The starting design was a nanobody that lay against a largely helical face of its target, an HMA domain-containing protein, using all three binding loops (CDRs) and part of its framework.

Target sequence: MKTILVFKTSVWGESQVRQLRPLLNQLVNKDGCWNFDLEDCDNILRVETQAVQAPSIASLLHSNGFHCEELH

Starting nanobody: EVQLLESGGGEVQPGGSLRLSCAASGFTFGKNASSWYRQAPGKQREWVSTITNDGTTYYAESVKGRFTISRDNAKNTLYLQMSSLRAEDTAVYYCATIDIYEDGESIDPKMYWGQGTLVTVKP

Here is the predicted structure of the unmutated complex.
């Protein structure tokens, strides 16, 4: 069963998305998908996944220098 | 335990070339995405390049066409070939990898970093 995870982030541009893409793909794409909505003022990351936990997504973004906070 | 050790840094003239290496122990580069980052004095760490487990490469716009990331699985070593070096490339360069650990039904990634190797491009 897939879960939808939604995050507020500090990712503001396509160059930053390009940086994160191979890492998010490796973490998520086997069992799910992800996308950024950068037109949203909160710079939303949406992740649909069966196995990945929200703290793992947040840790990945934090390690790359971005803010990441799960929204409920 | 994962250890990453960078080498190959040094001083070069503008337009010169260097090849950085990152030797790994406790980890196999061919299984996960691995990356180079750099940090210039007084600045935040900047992403440079990534190679995925299937060999696909990605580059920051500032280095595209000048830097090449590669991997030698037999030597368990990650490389960054730098050419056409400029003063703005002066930084400490770090290799990094994500080791994705599965424990039962969950995924717990860990980021691992080397200690860094200094590249100085003379003005």
């Amino acid at each position: 069963m897939k879960t939808i995870l939604v995050f507020k982030t500090s990712v503001w541009g396509e160059s930053q998305v390009r940086q994160l893409r191979p890492l998010l793909n490796q973490l998520v794409n086997k069992d799910g998908c992800w996308n950024f909505d950068l037109e949203d003022c909160d710079n939303i990351l949406r992740v649909e996944t069966q196995a990945v936990q929200a703290p793992s997504i947040a840790s990945l973004l934090h390690s790359n220098g971005f803010h990441c906070e799960e929204l409920h | 335990e994962v250890q990453l050790l960078e080498s190959g840094g040094g001083e070069v003239q503008p337009g010169g070339s260097l090849r950085l290496s990152c030797a790994a122990s406790g980890f196999t580069f061919g299984k996960n995405a691995s990356s180079w980052y750099r940090q210039a004095p007084g600045k935040q760490r900047e992403w440079v390049s990534t190679i995925t487990n299937d060999g696909t490469t990605y580059y920051a716009e500032s280095v595209k066409g000048r830097f090449t990331i590669s991997r030698d699985n037999a030597k368990n070593t990650l490389y960054l070939q730098m050419s056409s070096l400029r003063a703005e490339d002066t930084a400490v360069y770090y290799c990094a990898t994500i080791d994705i650990y599965e424990d039962g039904e969950s995924i717990d990634p860990k980021m691992y970093w080397g200690q860094g190797t200094l590249v100085t491009v003379k003005p």

With each chain numbered sequentially, CDR1 met the target's Gln26, CDR2 covered its Pro22, and CDR3 reached across its Gln26, Leu27, Ala51, Ser56 and Ser63. The framework touched the target's Arg18, Gln19 and Asn64. All structures and outcomes here were computed rather than measured, with effects judged by comparing modelled interfaces.

## Gly30 to Ser

The binder's Gly30, in CDR1, had no lasting contact with the target. Replacing it with Ser left predicted binding about the same. Ser made no steady contact either, which probably explains the tolerance, although the binder's Asn32 stopped resting against target Gln26. Gly was kept.

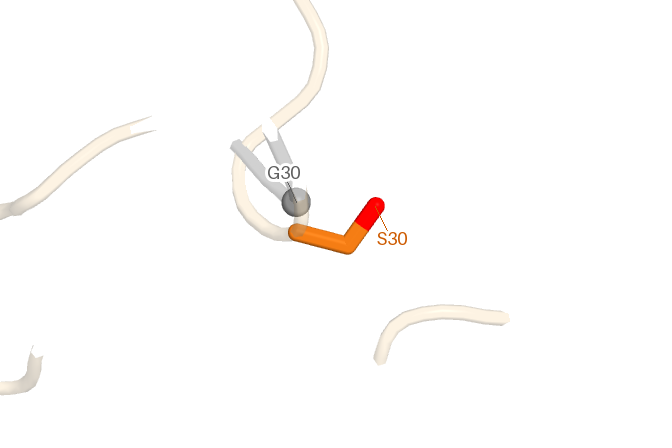
Gly30 to Ser, with the old side chain gray and the new one orange; target residues, blue in other close-ups, are too distant to be drawn. Throughout, dashed lines are the polar contacts of just the one model drawn; only those that persist from model to model count as bonds in the text.

## Thr50 to Arg

Thr50, in CDR2, sat against the target's Pro22. The Arg variant was a far poorer predicted binder and was dropped. It could not be placed reliably on the target, perhaps because a long, charged side chain did not fit where the short Thr met the helix.

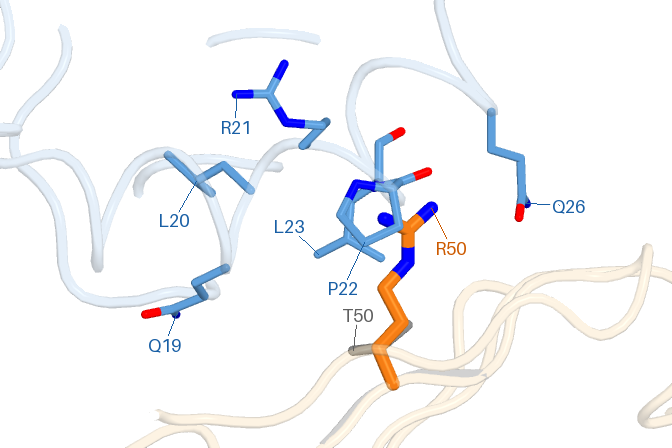
Thr50 to Arg, overlaid on the earlier design's pose, with target Pro22 and neighbours including Arg21 and Leu23.

## Pro109 to Ala

In CDR3, Pro109 touched the target's Leu27 and Ser56. Ala was predicted to improve binding greatly, and this variant became the best design so far. Ala kept the Leu27 contact and formed a backbone hydrogen bond to Ser56, while the binder's Ser106, Ile107 and Trp113 gained contacts with target Gln53, Val52 and Ser63, respectively. Proline has a rigid ring and no backbone NH, so a small nonpolar residue free of those limits may have let the loop settle more closely.

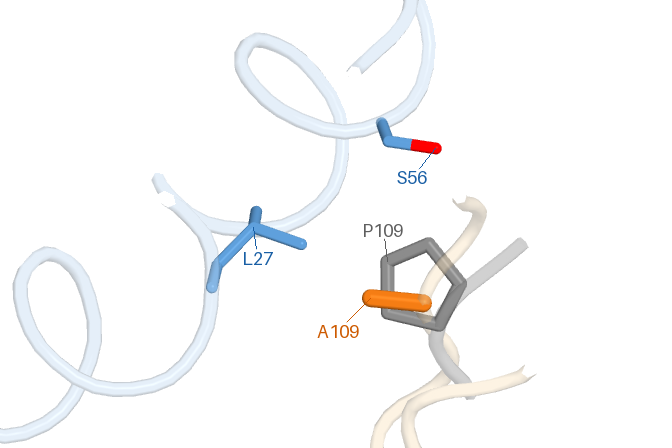
Pro109 to Ala, beside target Leu27 and Ser56.

## Asn32 to Leu and Tyr58 to Asn

Asn32 of CDR1 lay against target Gln26, and Tyr58 of CDR2 against target Pro22. Replacing both reduced predicted binding, so neither change was kept. Each new side chain only grazed its partner. Aromatic rings stack well on proline, making the loss of Tyr a plausible cause, but either replacement could have contributed.

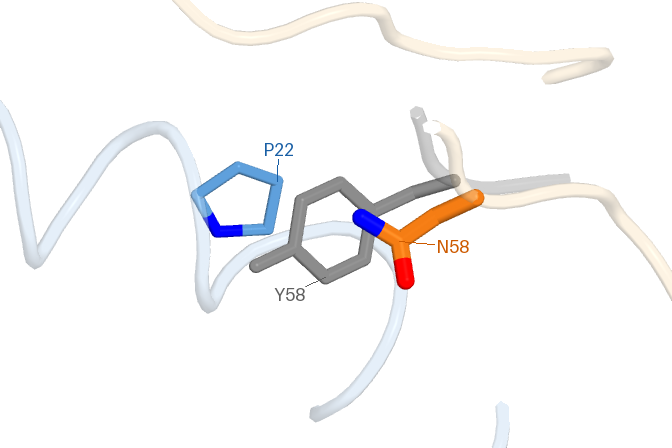
Tyr58 to Asn, beside target Pro22.

## Ile100 to Asn

The CDR3 residue Ile100 covered the target's Gln26 and Leu27. With Asn there, predicted binding was sharply reduced, and Ile stayed. No dependable bound arrangement emerged. A polar amide was probably a poor substitute for a hydrocarbon side chain next to Leu27.

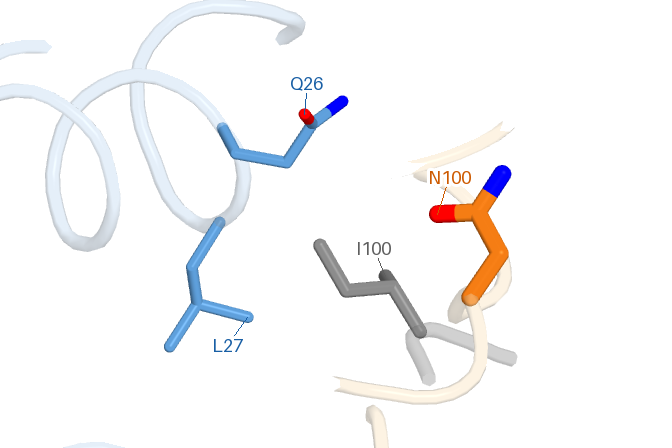
Ile100 to Asn, overlaid on the earlier design's pose, with target Gln26 and Leu27.

## Asp108 to Gly

Asp108, in CDR3, formed a hydrogen bond with target Ser56. The Gly replacement made little difference to predicted binding and was not adopted. Gly merely brushed target Leu27 and Ser56, but the binder's Ile107 gained a backbone-to-backbone hydrogen bond with target Gln53. One bond may have compensated for the other.

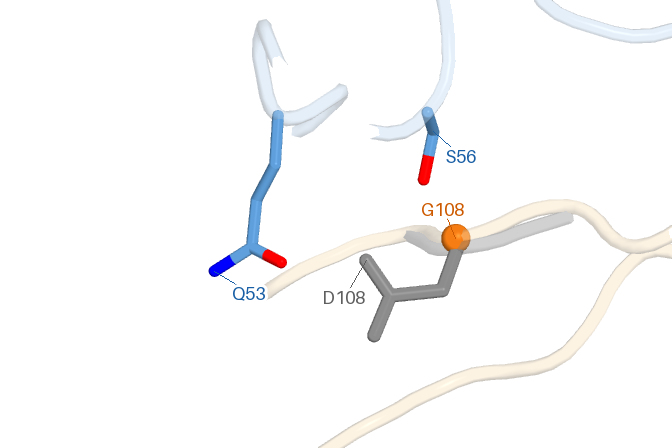
Asp108 to Gly, with target Gln53 and Ser56.

## Met111 to Leu

Met111, late in CDR3, rested on the target's Leu60 and Ser63. Leu was predicted to impair binding, so Met remained. Leu reached both partners, and the binder's Ile107 gained a backbone bond to target Gln53, but its Trp47 lost contact with target Arg18 and its Asp108 lost the bond to target Ser56. A branched side chain may have seated the binder less well than flexible Met.

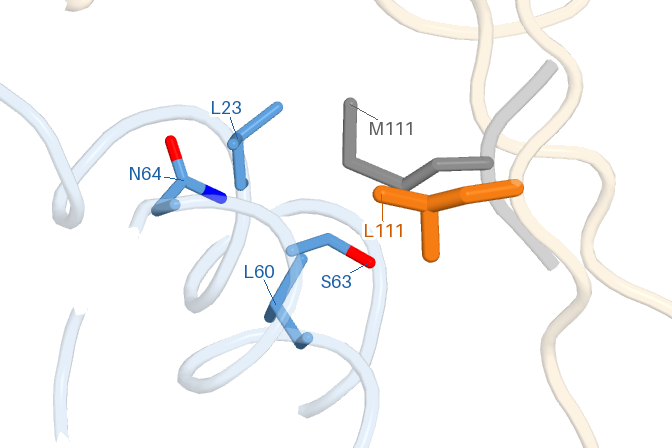
Met111 to Leu, among target Leu23, Leu60, Ser63 and Asn64.

## Ile100 to Leu and Ser106 to Gln

Both positions lay in CDR3, where Ile100 touched target Gln26 and Leu27, and Ser106 touched and hydrogen-bonded to target Gln53. The double variant was a poorer predicted binder and was set aside. Both new residues kept the same neighbours, but the hydrogen bond disappeared. That loss, the different shape of Leu, or both could have been responsible.

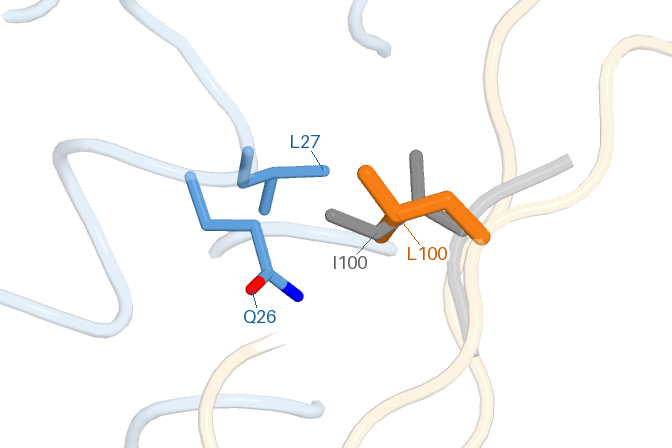
Ile100 to Leu, against target Gln26 and Leu27.

## Ile98 to Leu

Ile98, early in CDR3, only skimmed the target's Leu23, Gln26 and Leu60. Predicted binding improved with Leu, which joined Ala109 in the best design so far. Leu98 pressed against target Leu23. Around target Gln26, the binder's Ala33 and Asn53 gained contacts, including a hydrogen bond from Asn53, while Asn32 lost its packing. Leu branches farther from the backbone than Ile, which likely put its bulk closer to the hydrophobic surface.

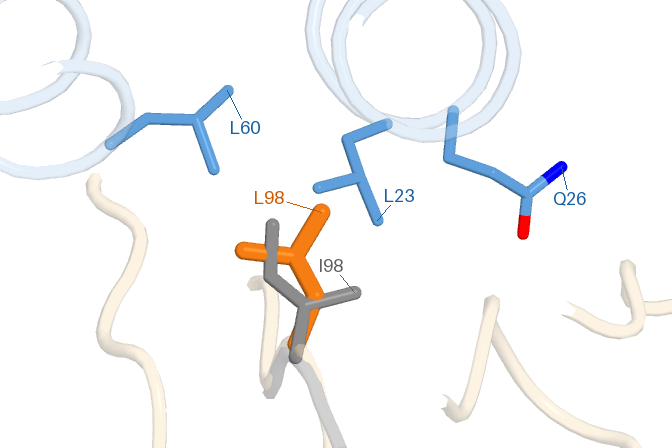
Ile98 to Leu, with target Leu23, Gln26 and Leu60.

## Tyr58 to Asn and Ala109 to Val

The binder's Tyr58 lay on target Pro22, while its Ala109 touched target Leu27 and bonded through its backbone to target Ser56. Together, the replacements were predicted to impair binding, and both were discarded. Asn58 switched to target Arg18, hydrogen-bonding to its backbone. Val109 touched Leu27 and Ser56 but lacked the backbone bond. Extra bulk at 109 or the missing ring at 58 might explain the result.

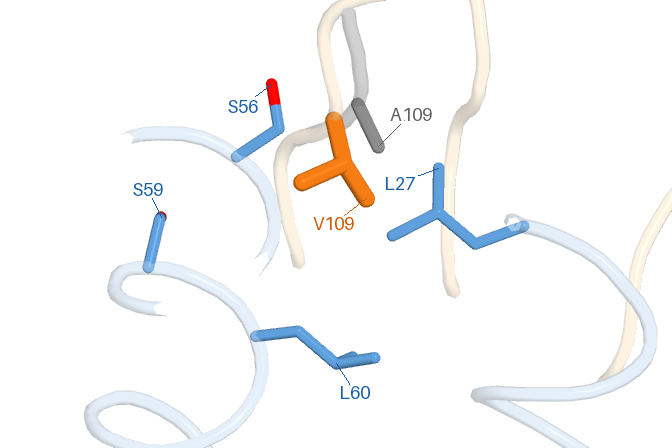
Ala109 to Val, with target Leu27, Ser56, Ser59 and Leu60.

## Gly30 to Ser, alongside Leu98 and Ala109

The binder's Gly30 still had no stable partner on the target. Predicted binding was again essentially unchanged by Ser, and Gly stayed. Ser remained out of steady contact. The binder's Lys64 no longer sat near the similarly charged target Arg18, but this brought no evident benefit.

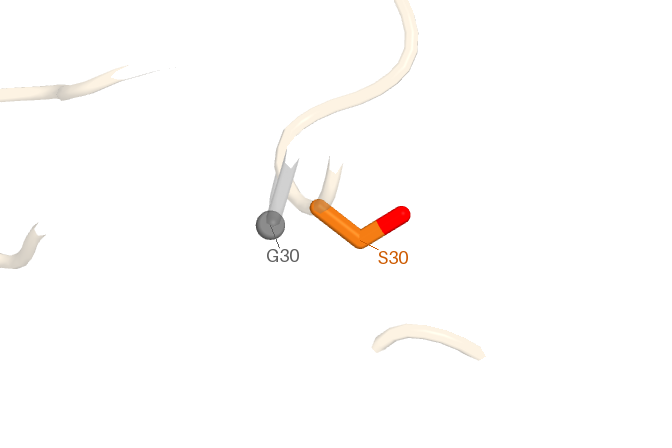
Gly30 to Ser, with no target residue near enough to be drawn.

## Asn53 to Leu and Ala109 to Ser

Asn53 of CDR2 touched and hydrogen-bonded to target Gln26, and Ala109 of CDR3 engaged target Leu27 and Ser56. This pair of replacements gave a poorer predicted binder and was not carried forward. Leu53 made no lasting contact, Ser109 only grazed its partners, and both positions lost their hydrogen bonds. A Leu side chain cannot bond as an amide does, and polar Ser may suit Leu27 less than Ala, but the two effects were not separated.

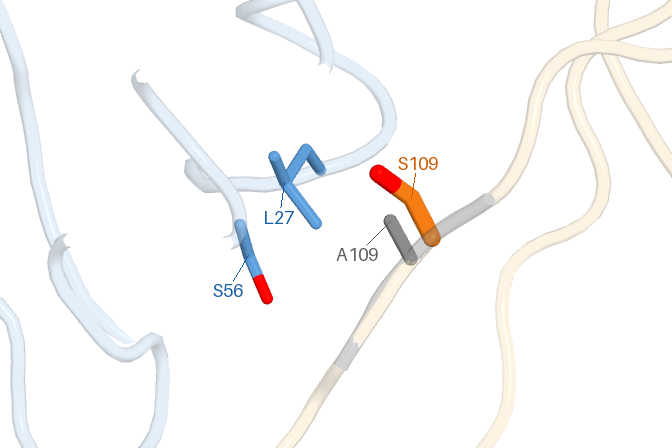
Ala109 to Ser, beside target Leu27 and Ser56.

## Met111 to Val

The binder's Met111 spanned target Leu60 and Ser63. Predicted binding was reduced with Val, so Met was retained. Val touched Ser63 but no longer reached Leu60. Taken with the Leu variant, this suggested that the site favored a long, unbranched side chain, with hydrophobicity alone being insufficient.

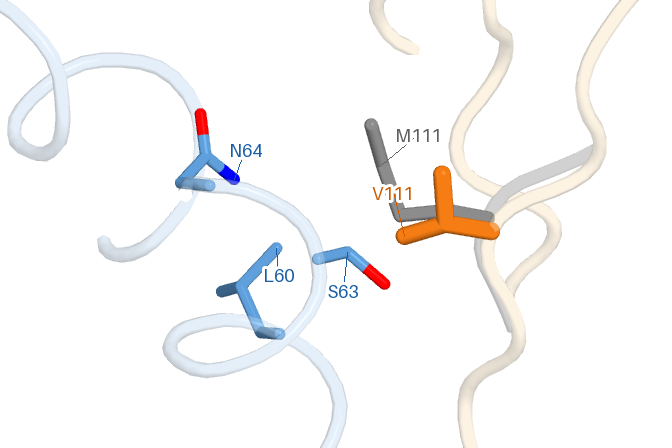
Met111 to Val, with target Leu60, Ser63 and Asn64.

## Tyr58 to Arg

Tyr58, the CDR2 residue lying on target Pro22, was here replaced alone. Arg was predicted to impair binding severely and was rejected. It scarcely met Pro22, and target Gln26 lost its packing with the binder's Ala33 and its bond to Asn53. The likely costs were losing a flat ring against proline and placing positive charge near target Arg18 and Arg21.

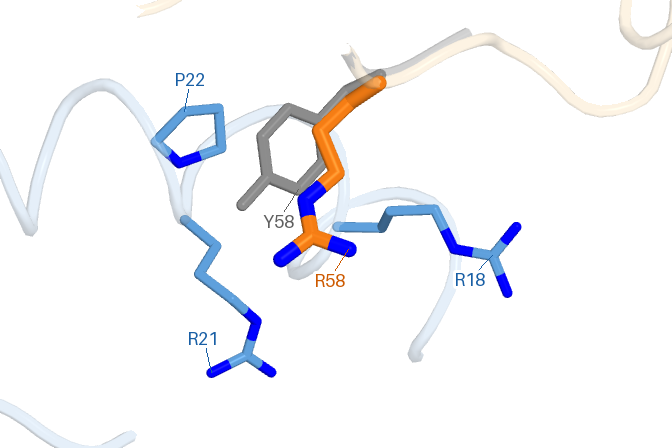
Tyr58 to Arg, with target Arg18, Arg21 and Pro22.

## Ser106 to Ile

Ser106, in CDR3, sat against Gln53 in a target loop. The Ile variant was a poorer predicted binder, and Ser stayed. The binder shifted on the target, bringing Ile106 against Leu23, Gln26 and Leu27, with a backbone bond to Gln26. The binder's Ala33 and Asn53 lost contacts with that same Gln26. The added hydrophobic side chain may have drawn the loop toward the leucines at the expense of the wider fit.

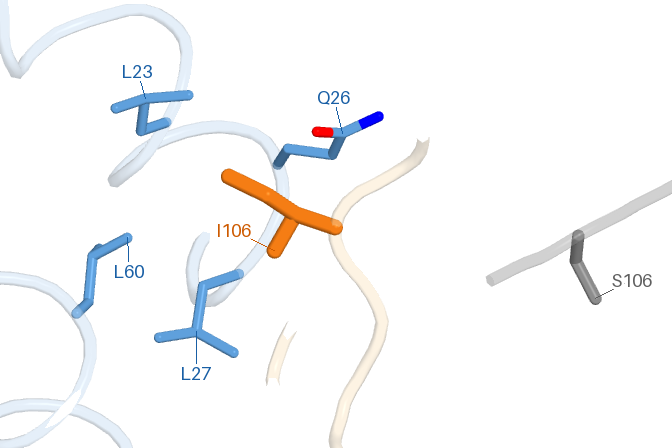
Ser106 to Ile, with the old binder overlaid on the new pose, beside target Leu23, Gln26, Leu27 and Leu60.

## Ser34 to Met and Asp99 to Val

Neither Ser34 in CDR1 nor Asp99 in CDR3 made consistent contact with the target. Replacing both produced a better predicted binder, which became the best design so far. Met34 and Val99 had no steady target partners either, so direct contacts did not explain the gain. The binder's Leu98 gained contact with target Leu60 and a backbone bond to target Gln26, while its Ala33, Thr52 and Asn53 each lost an interaction. One or both replacements may have adjusted how CDR3 sat.

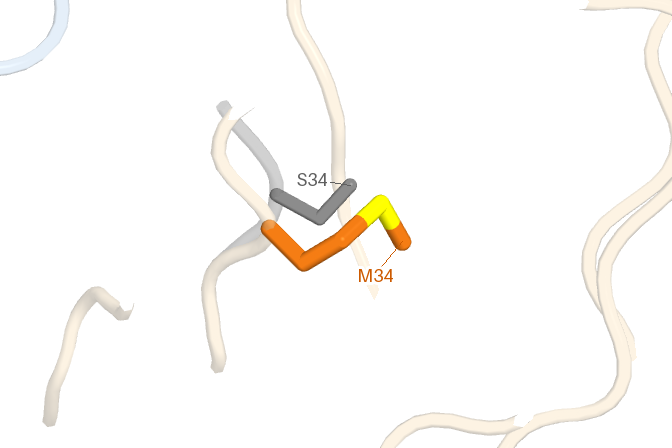
Ser34 to Met, with no target residue close enough to be drawn.

## The overall best design and what the target favors

The overall best design carried Pro109 to Ala, Ile98 to Leu, Ser34 to Met and Asp99 to Val. It was a far better predicted binder than the start, with a confidently modelled interface.

Final nanobody: EVQLLESGGGEVQPGGSLRLSCAASGFTFGKNAMSWYRQAPGKQREWVSTITNDGTTYYAESVKGRFTISRDNAKNTLYLQMSSLRAEDTAVYYCATLVIYEDGESIDAKMYWGQGTLVTVKP

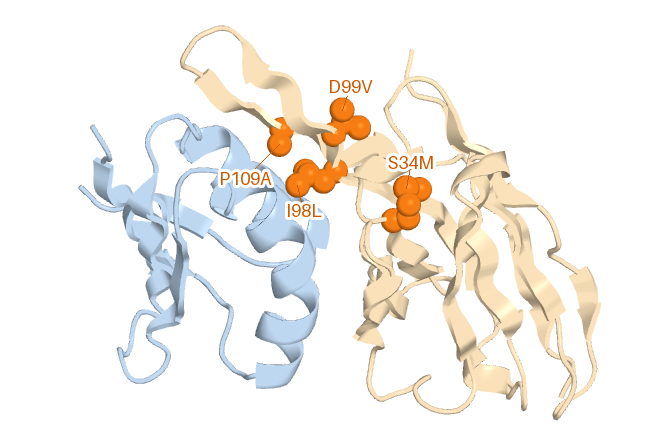
The whole final complex, with the target pale blue, the binder pale orange and the side chains that differ from the start as orange spheres.

The predictions favored nonpolar CDR3 side chains shaped to fit the target's Leu23, Leu27 and Leu60: Leu at binder position 98, Ile at 100, small Ala at 109 and long, flexible Met at 111. Over target Pro22, they favored compact Thr at 50 and aromatic Tyr at 58. Met34 and Val99 were favored as a pair, with their separate contributions unknown.

Polar contacts surrounded this core in the final model. The backbones of binder Ala33 and Leu98 bonded to target Gln26, that of Ile107 to target Ala51 and Gln53, and that of Ala109 to target Ser56. The binder's Tyr37 hydrogen-bonded to target Asn64 and its Glu102 formed a salt bridge with target Lys30, though neither was varied.

The predictions weighed most heavily against Arg at binder position 50 or 58, Asn at 100 and Pro at 109, and also against Leu or Val at 111 and Ile at 106. Overall, they favored close hydrophobic packing that left the binder's backbone free to form hydrogen bonds with the target.